# Computed mutational analysis of a nanobody against an RNA methyltransferase

The surface addressed here poses a mixed chemical problem. Greasy patches on its helices and strands call for nonpolar side chains, but arginines and aspartates lie among them, so a binder must bury hydrophobic groups while giving each nearby charge a suitable partner. The target is an RNA methyltransferase from Cystobacterineae, possibly a single domain of it. The binder is a nanobody, numbered sequentially along its chain rather than by an antibody scheme.

Target sequence: MIKTLRDAEELVRTRHVITEVPTHGPTSLVEQVMGGRPTGSWRDHAKGRLAYRLGRMLRASKDVLAVRLVEGKVAFVDPTLWPAVYRVAMEPARRRPSLQGLSPDARALLSTVERDKRVPLDKEGPWTKAREALEERLLVHFSEAQDDDGRHVAVLRSWRDWASPSLKADAARLSYEDAQARLRAACDGAPTGLGPWVF

Starting binder sequence: QVQLVESGGGLVQAGGSLRLSCAASGFTLSNSLLRWYRQAPGKEREWVAAIFGSGDIRYYADSVKGRFTISRDNAKNTVYLQMNSLKPEDTAVYYCNVLRVGPGDPVRHYWGQGTQVTVSA

Every structure and every outcome below was computed, and none was measured.

In the starting model, binder Phe52 lay against target Leu109 and Thr112, and Ile57 against Pro104, Asp105 and Ala108. Leu33 and Tyr59 met Trp127, Leu99 and Val101 covered Pro120, and Val107 sat on Asp147 and Val153. Polar contacts included salt bridges from binder Arg35 to target Asp122 and from binder Asp105 to target Arg118. Each variant was compared with the best design so far, called the reference.

## G55L

The mutation was G55L, in CDR2, and the binder's hold on the target was predicted to become much looser. Gly55 had made no steady contact; Leu55 reached target Ala108. Elsewhere, Val107 gained Ala145 and binder Arg108 formed a salt bridge with Asp148, while Tyr59 lost its packing on target Asp105. The contacts do not explain so large a loss. The starting design remained the reference.

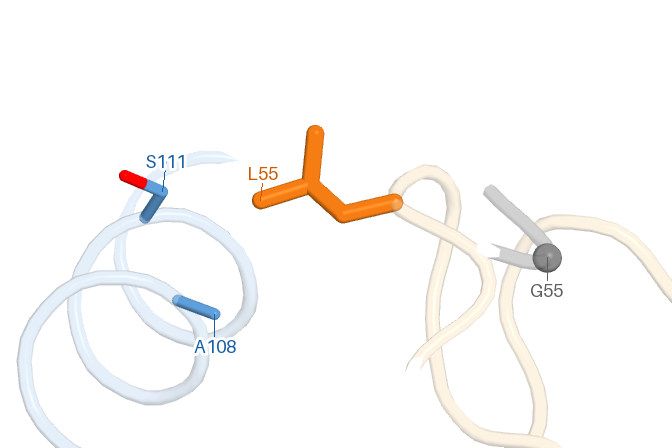
Close-up of G55L with target residues Ala108 and Ser111 (blue); the old side chain is gray, the new one orange, and the old binder is laid onto the new pose. The close-ups each come from a single predicted structure, whose polar contacts are dashed; the text counts only contacts that most of the models share.

## R35A

R35A, in CDR1, appeared to compromise binding in the predictions. Arg35 had paired with target Asp122, and Ala35 made no steady contact. Phe52 picked up Val119 and Leu121, and Leu99 picked up Val153, but Tyr59 lost its hydrogen bond to target Asp105. The likely reason for the decline is that Asp122 was left without its positively charged partner. The reference was unchanged.

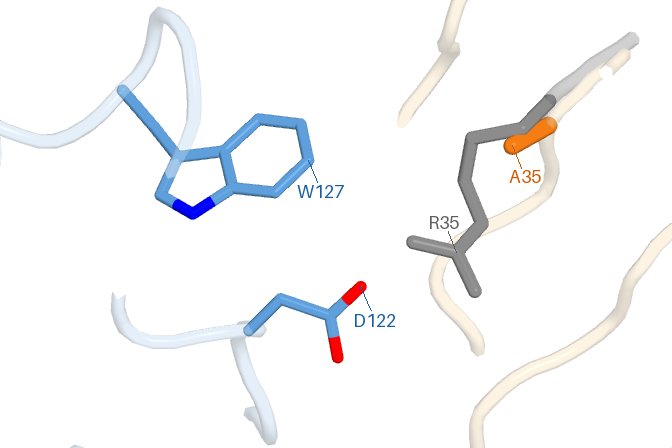
Close-up of R35A with target residues Asp122 and Trp127.

## Y59H

In the Y59H variant, the bond with the target was predicted to be weaker than in the reference. Tyr59, in CDR2, had packed on target Asp105, Pro126 and Trp127 and hydrogen-bonded to Asp105. His59 kept Pro126 and Trp127 but lost both interactions with Asp105. Histidine's smaller, more polar ring may suit this largely nonpolar spot less well. The mutation was not carried forward.

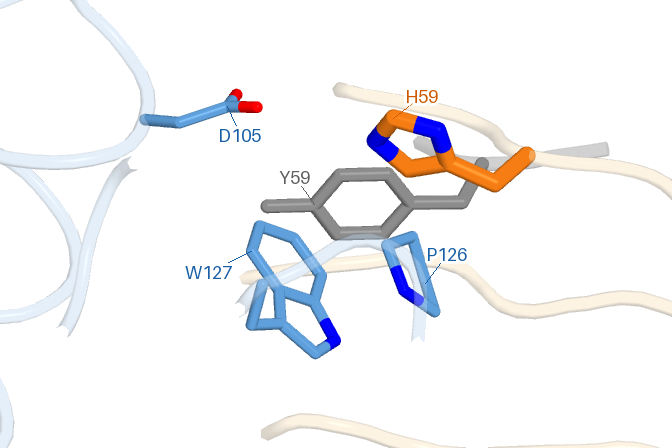
Close-up of Y59H with target residues Asp105, Pro126 and Trp127.

## F52L and G55L

The mutations were F52L and G55L, both in CDR2, and together they were predicted to make the binder's hold tighter. Leu52 exchanged Phe52's contacts with Leu109 and Thr112 for Val119 and Leu121. Leu55 now packed on Ser111 and Arg115, and Ser54 gained hydrogen bonds to Arg115 and Asp116, including one from its backbone to Asp116. Ile57 and Tyr59 gave up their contacts with target Asp105.

G55L alone had scored far below the same starting design, so its value seems to depend on residue 52; the smaller leucine there may accommodate Leu55 better. F52L was not tested alone. The double mutant became the new reference.

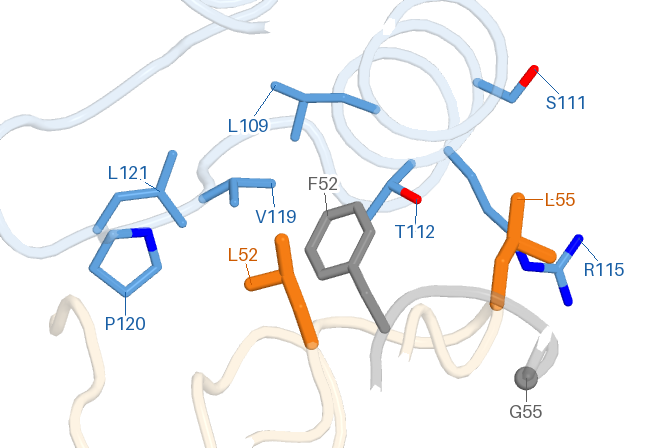
Close-up of F52L and G55L with target residues Leu109, Ser111, Thr112, Arg115, Val119, Pro120 and Leu121.

## L52I and S54D

Together, L52I and S54D appeared to compromise binding, according to the predictions. Ile52 kept Leu121 but traded Val119 for Trp127. Asp54 formed a salt bridge with target Arg115, yet it also placed a negative charge near Asp116, to which Ser54 had hydrogen-bonded. That repulsion may have offset the new salt bridge, although the pair does not separate the two effects. The reference stood.

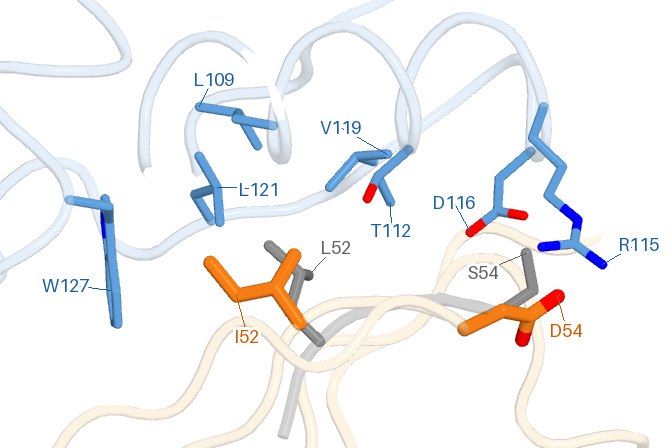
Close-up of L52I and S54D with target residues Leu109, Thr112, Arg115, Asp116, Val119, Leu121 and Trp127.

## L55I and V107L

In the variant carrying L55I and V107L, the bond with the target was predicted to be far weaker than in the reference. Ile55 touched Ala108 instead of Ser111 and Arg115. In CDR3, Leu107 kept Val153 but lost Ala145 and Asp147, which Val107 had also covered. Leu99 lost Leu121, Val101 lost Val155, and binder Asp105 lost its salt bridge with Arg157. The larger residue at 107 may have fitted poorly, but either mutation could be responsible. Neither was retained.

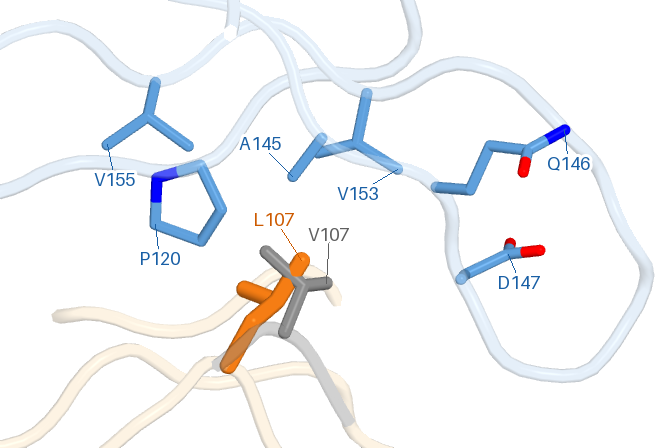
Close-up of V107L with target residues Pro120, Ala145, Gln146, Asp147, Val153 and Val155.

## L99F and V107A

The mutations were L99F and V107A, both in CDR3, and the predicted effect was a much looser hold on the target. Phe99 kept Pro120 and Val153 and gained Ala145, but lost Leu121. Ala107 retained only a slight contact with Ala145, where Val107 had also packed on Asp147 and Val153. Binder Asp105 lost its salt bridges with Arg118 and Arg157. Alanine's small side chain probably left part of the surface uncovered, though the share due to each mutation is unknown. The reference was kept.

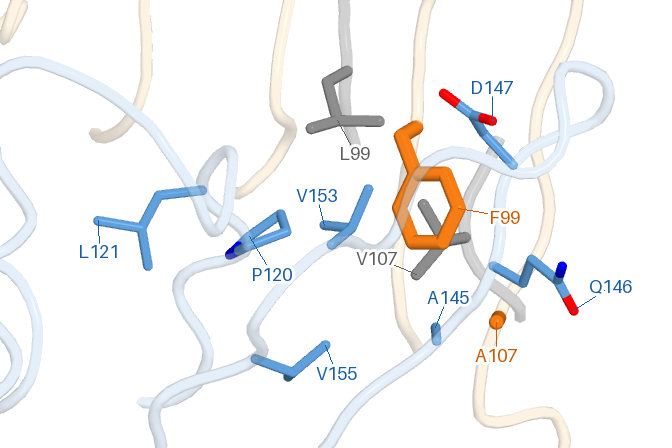
Close-up of L99F and V107A with target residues Pro120, Leu121, Ala145, Gln146, Asp147, Val153 and Val155.

## L52Y and D105R

L52Y combined with D105R appeared to compromise binding severely, again by prediction. Tyr52 packed on Thr112, Val119 and Pro120 and hydrogen-bonded to Asp116, but lost Leu121. Ser54 no longer hydrogen-bonded to Asp116. In CDR3, binder Asp105 had bridged Arg118 and Arg157; Arg105 instead sat near target Lys62. This clash of like charges is a plausible contributor, but the pair leaves the cause open. The reference did not change.

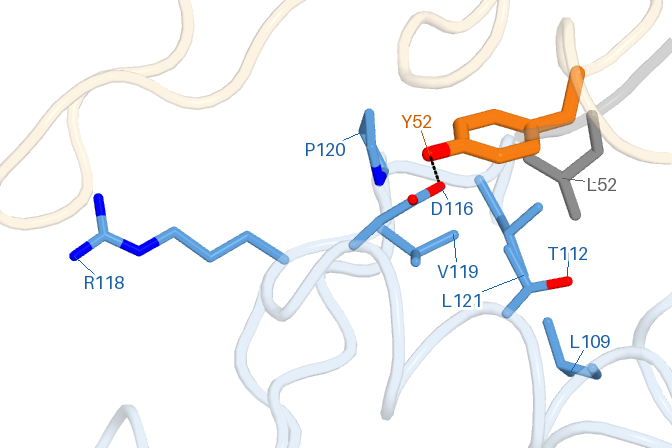
Close-up of L52Y with target residues Leu109, Thr112, Asp116, Arg118, Val119, Pro120 and Leu121.

## D105G and R108S

In the variant with D105G and R108S, the bond with the target was predicted to be stronger than in the reference. Gly105 gave up the salt bridges with Arg118 and Arg157, keeping only a marginal contact with Arg118. Binder Arg108 had scarcely met Asp148, and Ser108 made no steady contact. The contacts do not account for the gain, and the mutations were not separated. Both were carried into the new reference.

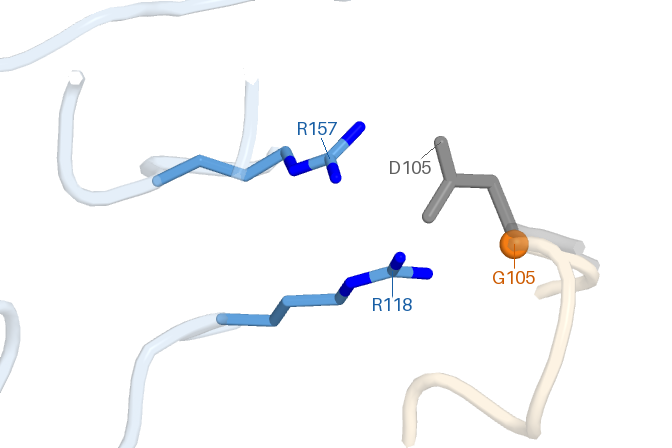
Close-up of D105G with target residues Arg118 and Arg157.

## N31Q

The mutation was N31Q, in CDR1, and the hold on the target was predicted to be neither tighter nor looser. Asn31 had packed on Asp116, and Gln31 did the same. Val107 also gained a backbone-to-backbone hydrogen bond with Asp148. The two side chains share an amide group and differ little in length, which fits the similar result. Asn31 stayed in the reference.

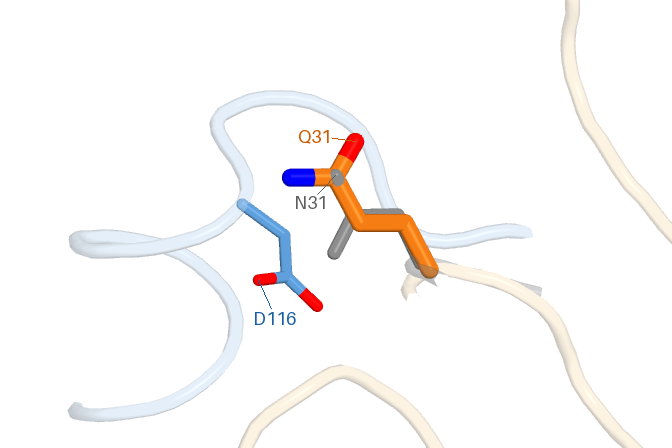
Close-up of N31Q with target residue Asp116.

## S54T and L55K

The pair S54T and L55K appeared to compromise binding in the predictions. Thr54 preserved the side-chain and backbone hydrogen bonds to Asp116 and added packing there. Lys55 still lay on Ser111 and Arg115 and reached Thr112, but it brought a positive charge close to Arg115. That repulsion may explain the decline, though S54T cannot be excluded. The reference was retained.

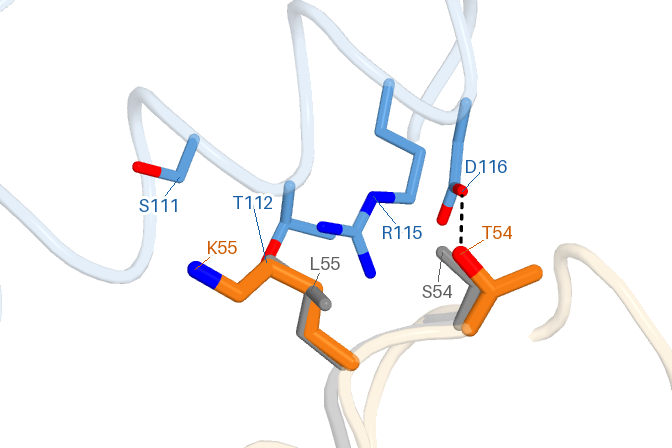
Close-up of S54T and L55K with target residues Ser111, Thr112, Arg115 and Asp116.

## S54A and I57G

In the variant with S54A and I57G, the bond with the target was predicted to be far weaker than in the reference. Ala54 lost both hydrogen bonds to Asp116, and Gly57 lost Ile57's packing on Ala108 and Leu109. The binder's pose shifted: Leu52 left Val119 and Leu121, and Leu55 left Ser111. New hydrogen bonds from Tyr59 to target Asp105 and from Val107's backbone to that of Asp148 did not compensate. Removing a nonpolar side chain at 57 probably contributed, but the pair was not resolved. Neither mutation was kept.

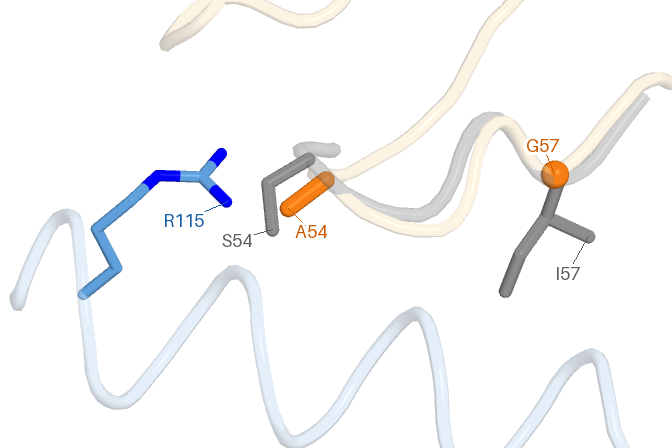
Close-up of S54A and I57G with target residue Arg115, the old binder laid onto the new pose.

## R100K and V107D

The mutations were R100K and V107D, in CDR3, and the predicted hold on the target was much looser. In the reference, Arg100 only grazed Pro120, whereas Val107 packed on Ala145 and Val153. The variant's placement was too uncertain for its contacts to be read. A charged aspartate would be expected to suit that nonpolar pair poorly, but this remains an inference. The reference was unchanged.

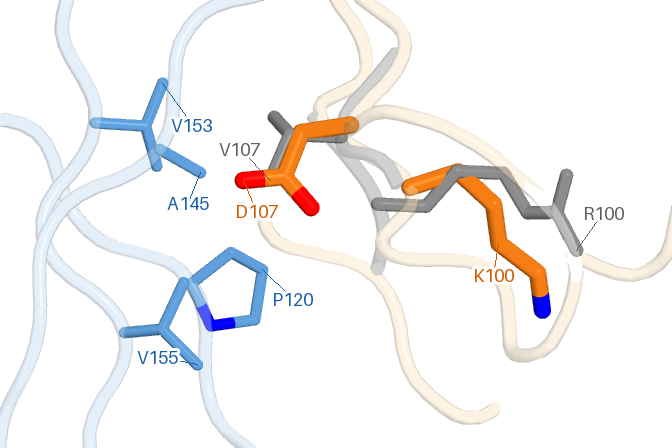
Close-up of R100K and V107D with target residues Pro120, Ala145, Val153 and Val155, the variant laid onto the earlier design's pose.

## L52I and S54T

L52I together with S54T appeared to compromise binding, as predicted. Ile52 again kept Leu121 and exchanged Val119 for Trp127. Thr54 maintained both hydrogen bonds to Asp116 and packed on it, while Asn31 lost its own contact with that residue. Since the polar contacts at 54 survived, the altered packing at 52 is a possible cause, though not an isolated one. The reference was kept.

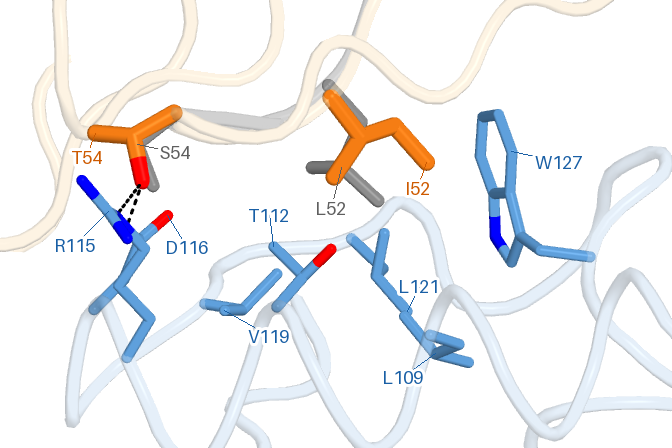
Close-up of L52I and S54T with target residues Leu109, Thr112, Arg115, Asp116, Val119, Leu121 and Trp127.

## A50E and I57Y

In the variant with A50E and I57Y, the bond with the target was predicted to be far weaker than in the reference. Ala50 had barely met Trp127; Glu50 hydrogen-bonded to it. Tyr57 kept Ala108 but exchanged Leu109 for Trp127. Around them, Leu33 lost Trp127, Asn31 lost Asp116, and Leu52 gave up Val119 while gaining Thr112 and Trp127. Tyr59 regained a hydrogen bond to target Asp105. The two larger side chains may have disturbed the neighbouring packing, but their effects cannot be separated. Neither was adopted.

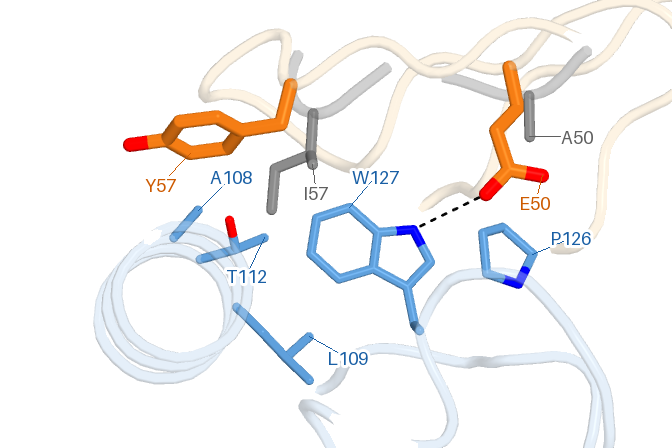
Close-up of A50E and I57Y with target residues Ala108, Leu109, Thr112, Pro126 and Trp127.

## L34S

The mutation was L34S, in CDR1, and the binder's hold on the target was predicted to become tighter. Neither Leu34 nor Ser34 made a steady contact with the target, so the interface offers no explanation. Any benefit would have to be indirect. Ser34 entered the reference.

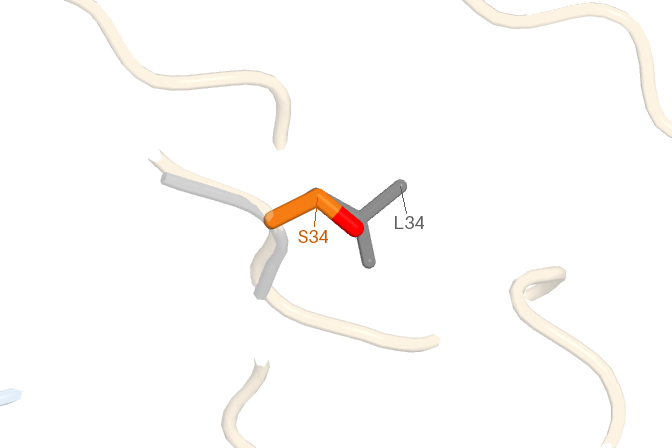
Close-up of L34S, with no target residue close enough to be drawn.

## L52F and L99A

The pair L52F and L99A appeared to compromise binding, by prediction. Phe52 kept Val119 and Leu121 and added Leu109 and Trp127. Ala99, however, retained only a faint contact with Pro120, losing Leu121 and Val153. Leu33 moved from Trp127 to Pro120, and Trp47 lost Pro126. The lost nonpolar surface at 99 may have outweighed the gains at 52, though the pair does not prove it. The reference stood.

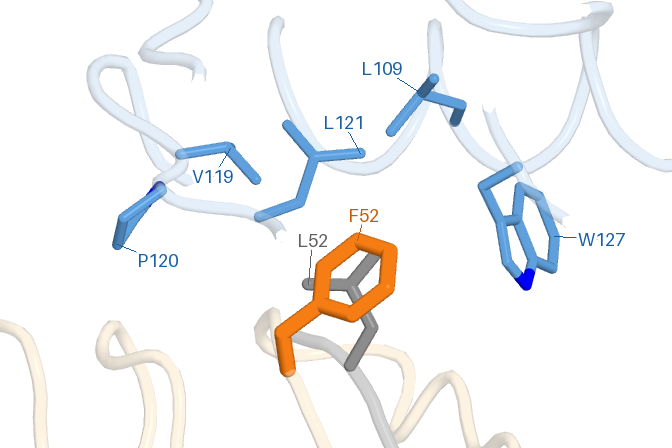
Close-up of L52F with target residues Leu109, Val119, Pro120, Leu121 and Trp127.

## The final design

The best design overall was the L34S variant, which combines L34S, F52L, G55L, D105G and R108S. It was predicted to bind far better than the starting design, with a confidently modelled interface.

Final binder sequence: QVQLVESGGGLVQAGGSLRLSCAASGFTLSNSLSRWYRQAPGKEREWVAAILGSLDIRYYADSVKGRFTISRDNAKNTVYLQMNSLKPEDTAVYYCNVLRVGPGGPVSHYWGQGTQVTVSA

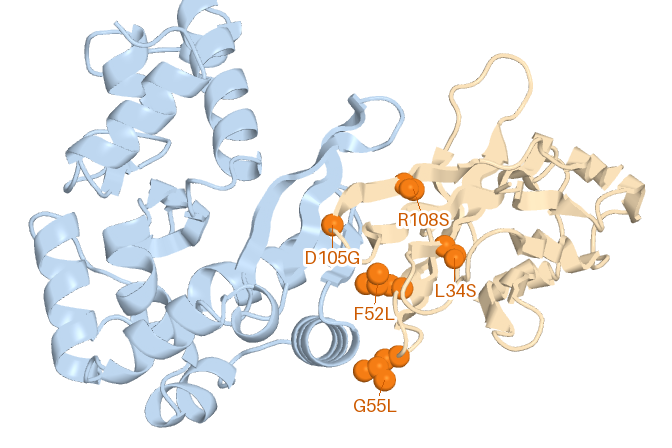
The whole final complex, with the target in pale blue, the binder in pale orange and the side chains that differ from the start as orange spheres.

## What this target wants from a binder

The predictions favor a nonpolar core with a few well-placed polar contacts. At 52, leucine suited Val119 and Leu121; variants with isoleucine, tyrosine or phenylalanine there all fell behind, though always with a second mutation. Leucine at 55 was favorable alongside Leu52 but not alongside Phe52, and the variants with isoleucine or lysine at 55 fared worse. Ile57, Leu99 and Val107 also appear worth keeping as medium-sized nonpolar residues, although every test of them was paired.

Two single mutations give clearer guidance: Arg35 is favored opposite Asp122, and Tyr59 against Pro126 and Trp127. Tyr59's contact with target Asp105 seems dispensable, since the final design lacks it. At 54, a small hydroxyl residue can hydrogen-bond to Asp116; serine was best in the combinations tried. At 31, asparagine and glutamine appear interchangeable.

The predictions advise against adding positive charge near Arg115 or Lys62, or negative charge near Asp116. They also caution against valuing every salt bridge: losing those of binder Asp105 accompanied an improvement, though R108S changed at the same time. Finally, L34S shows that a residue away from the interface can matter for reasons the contacts do not reveal.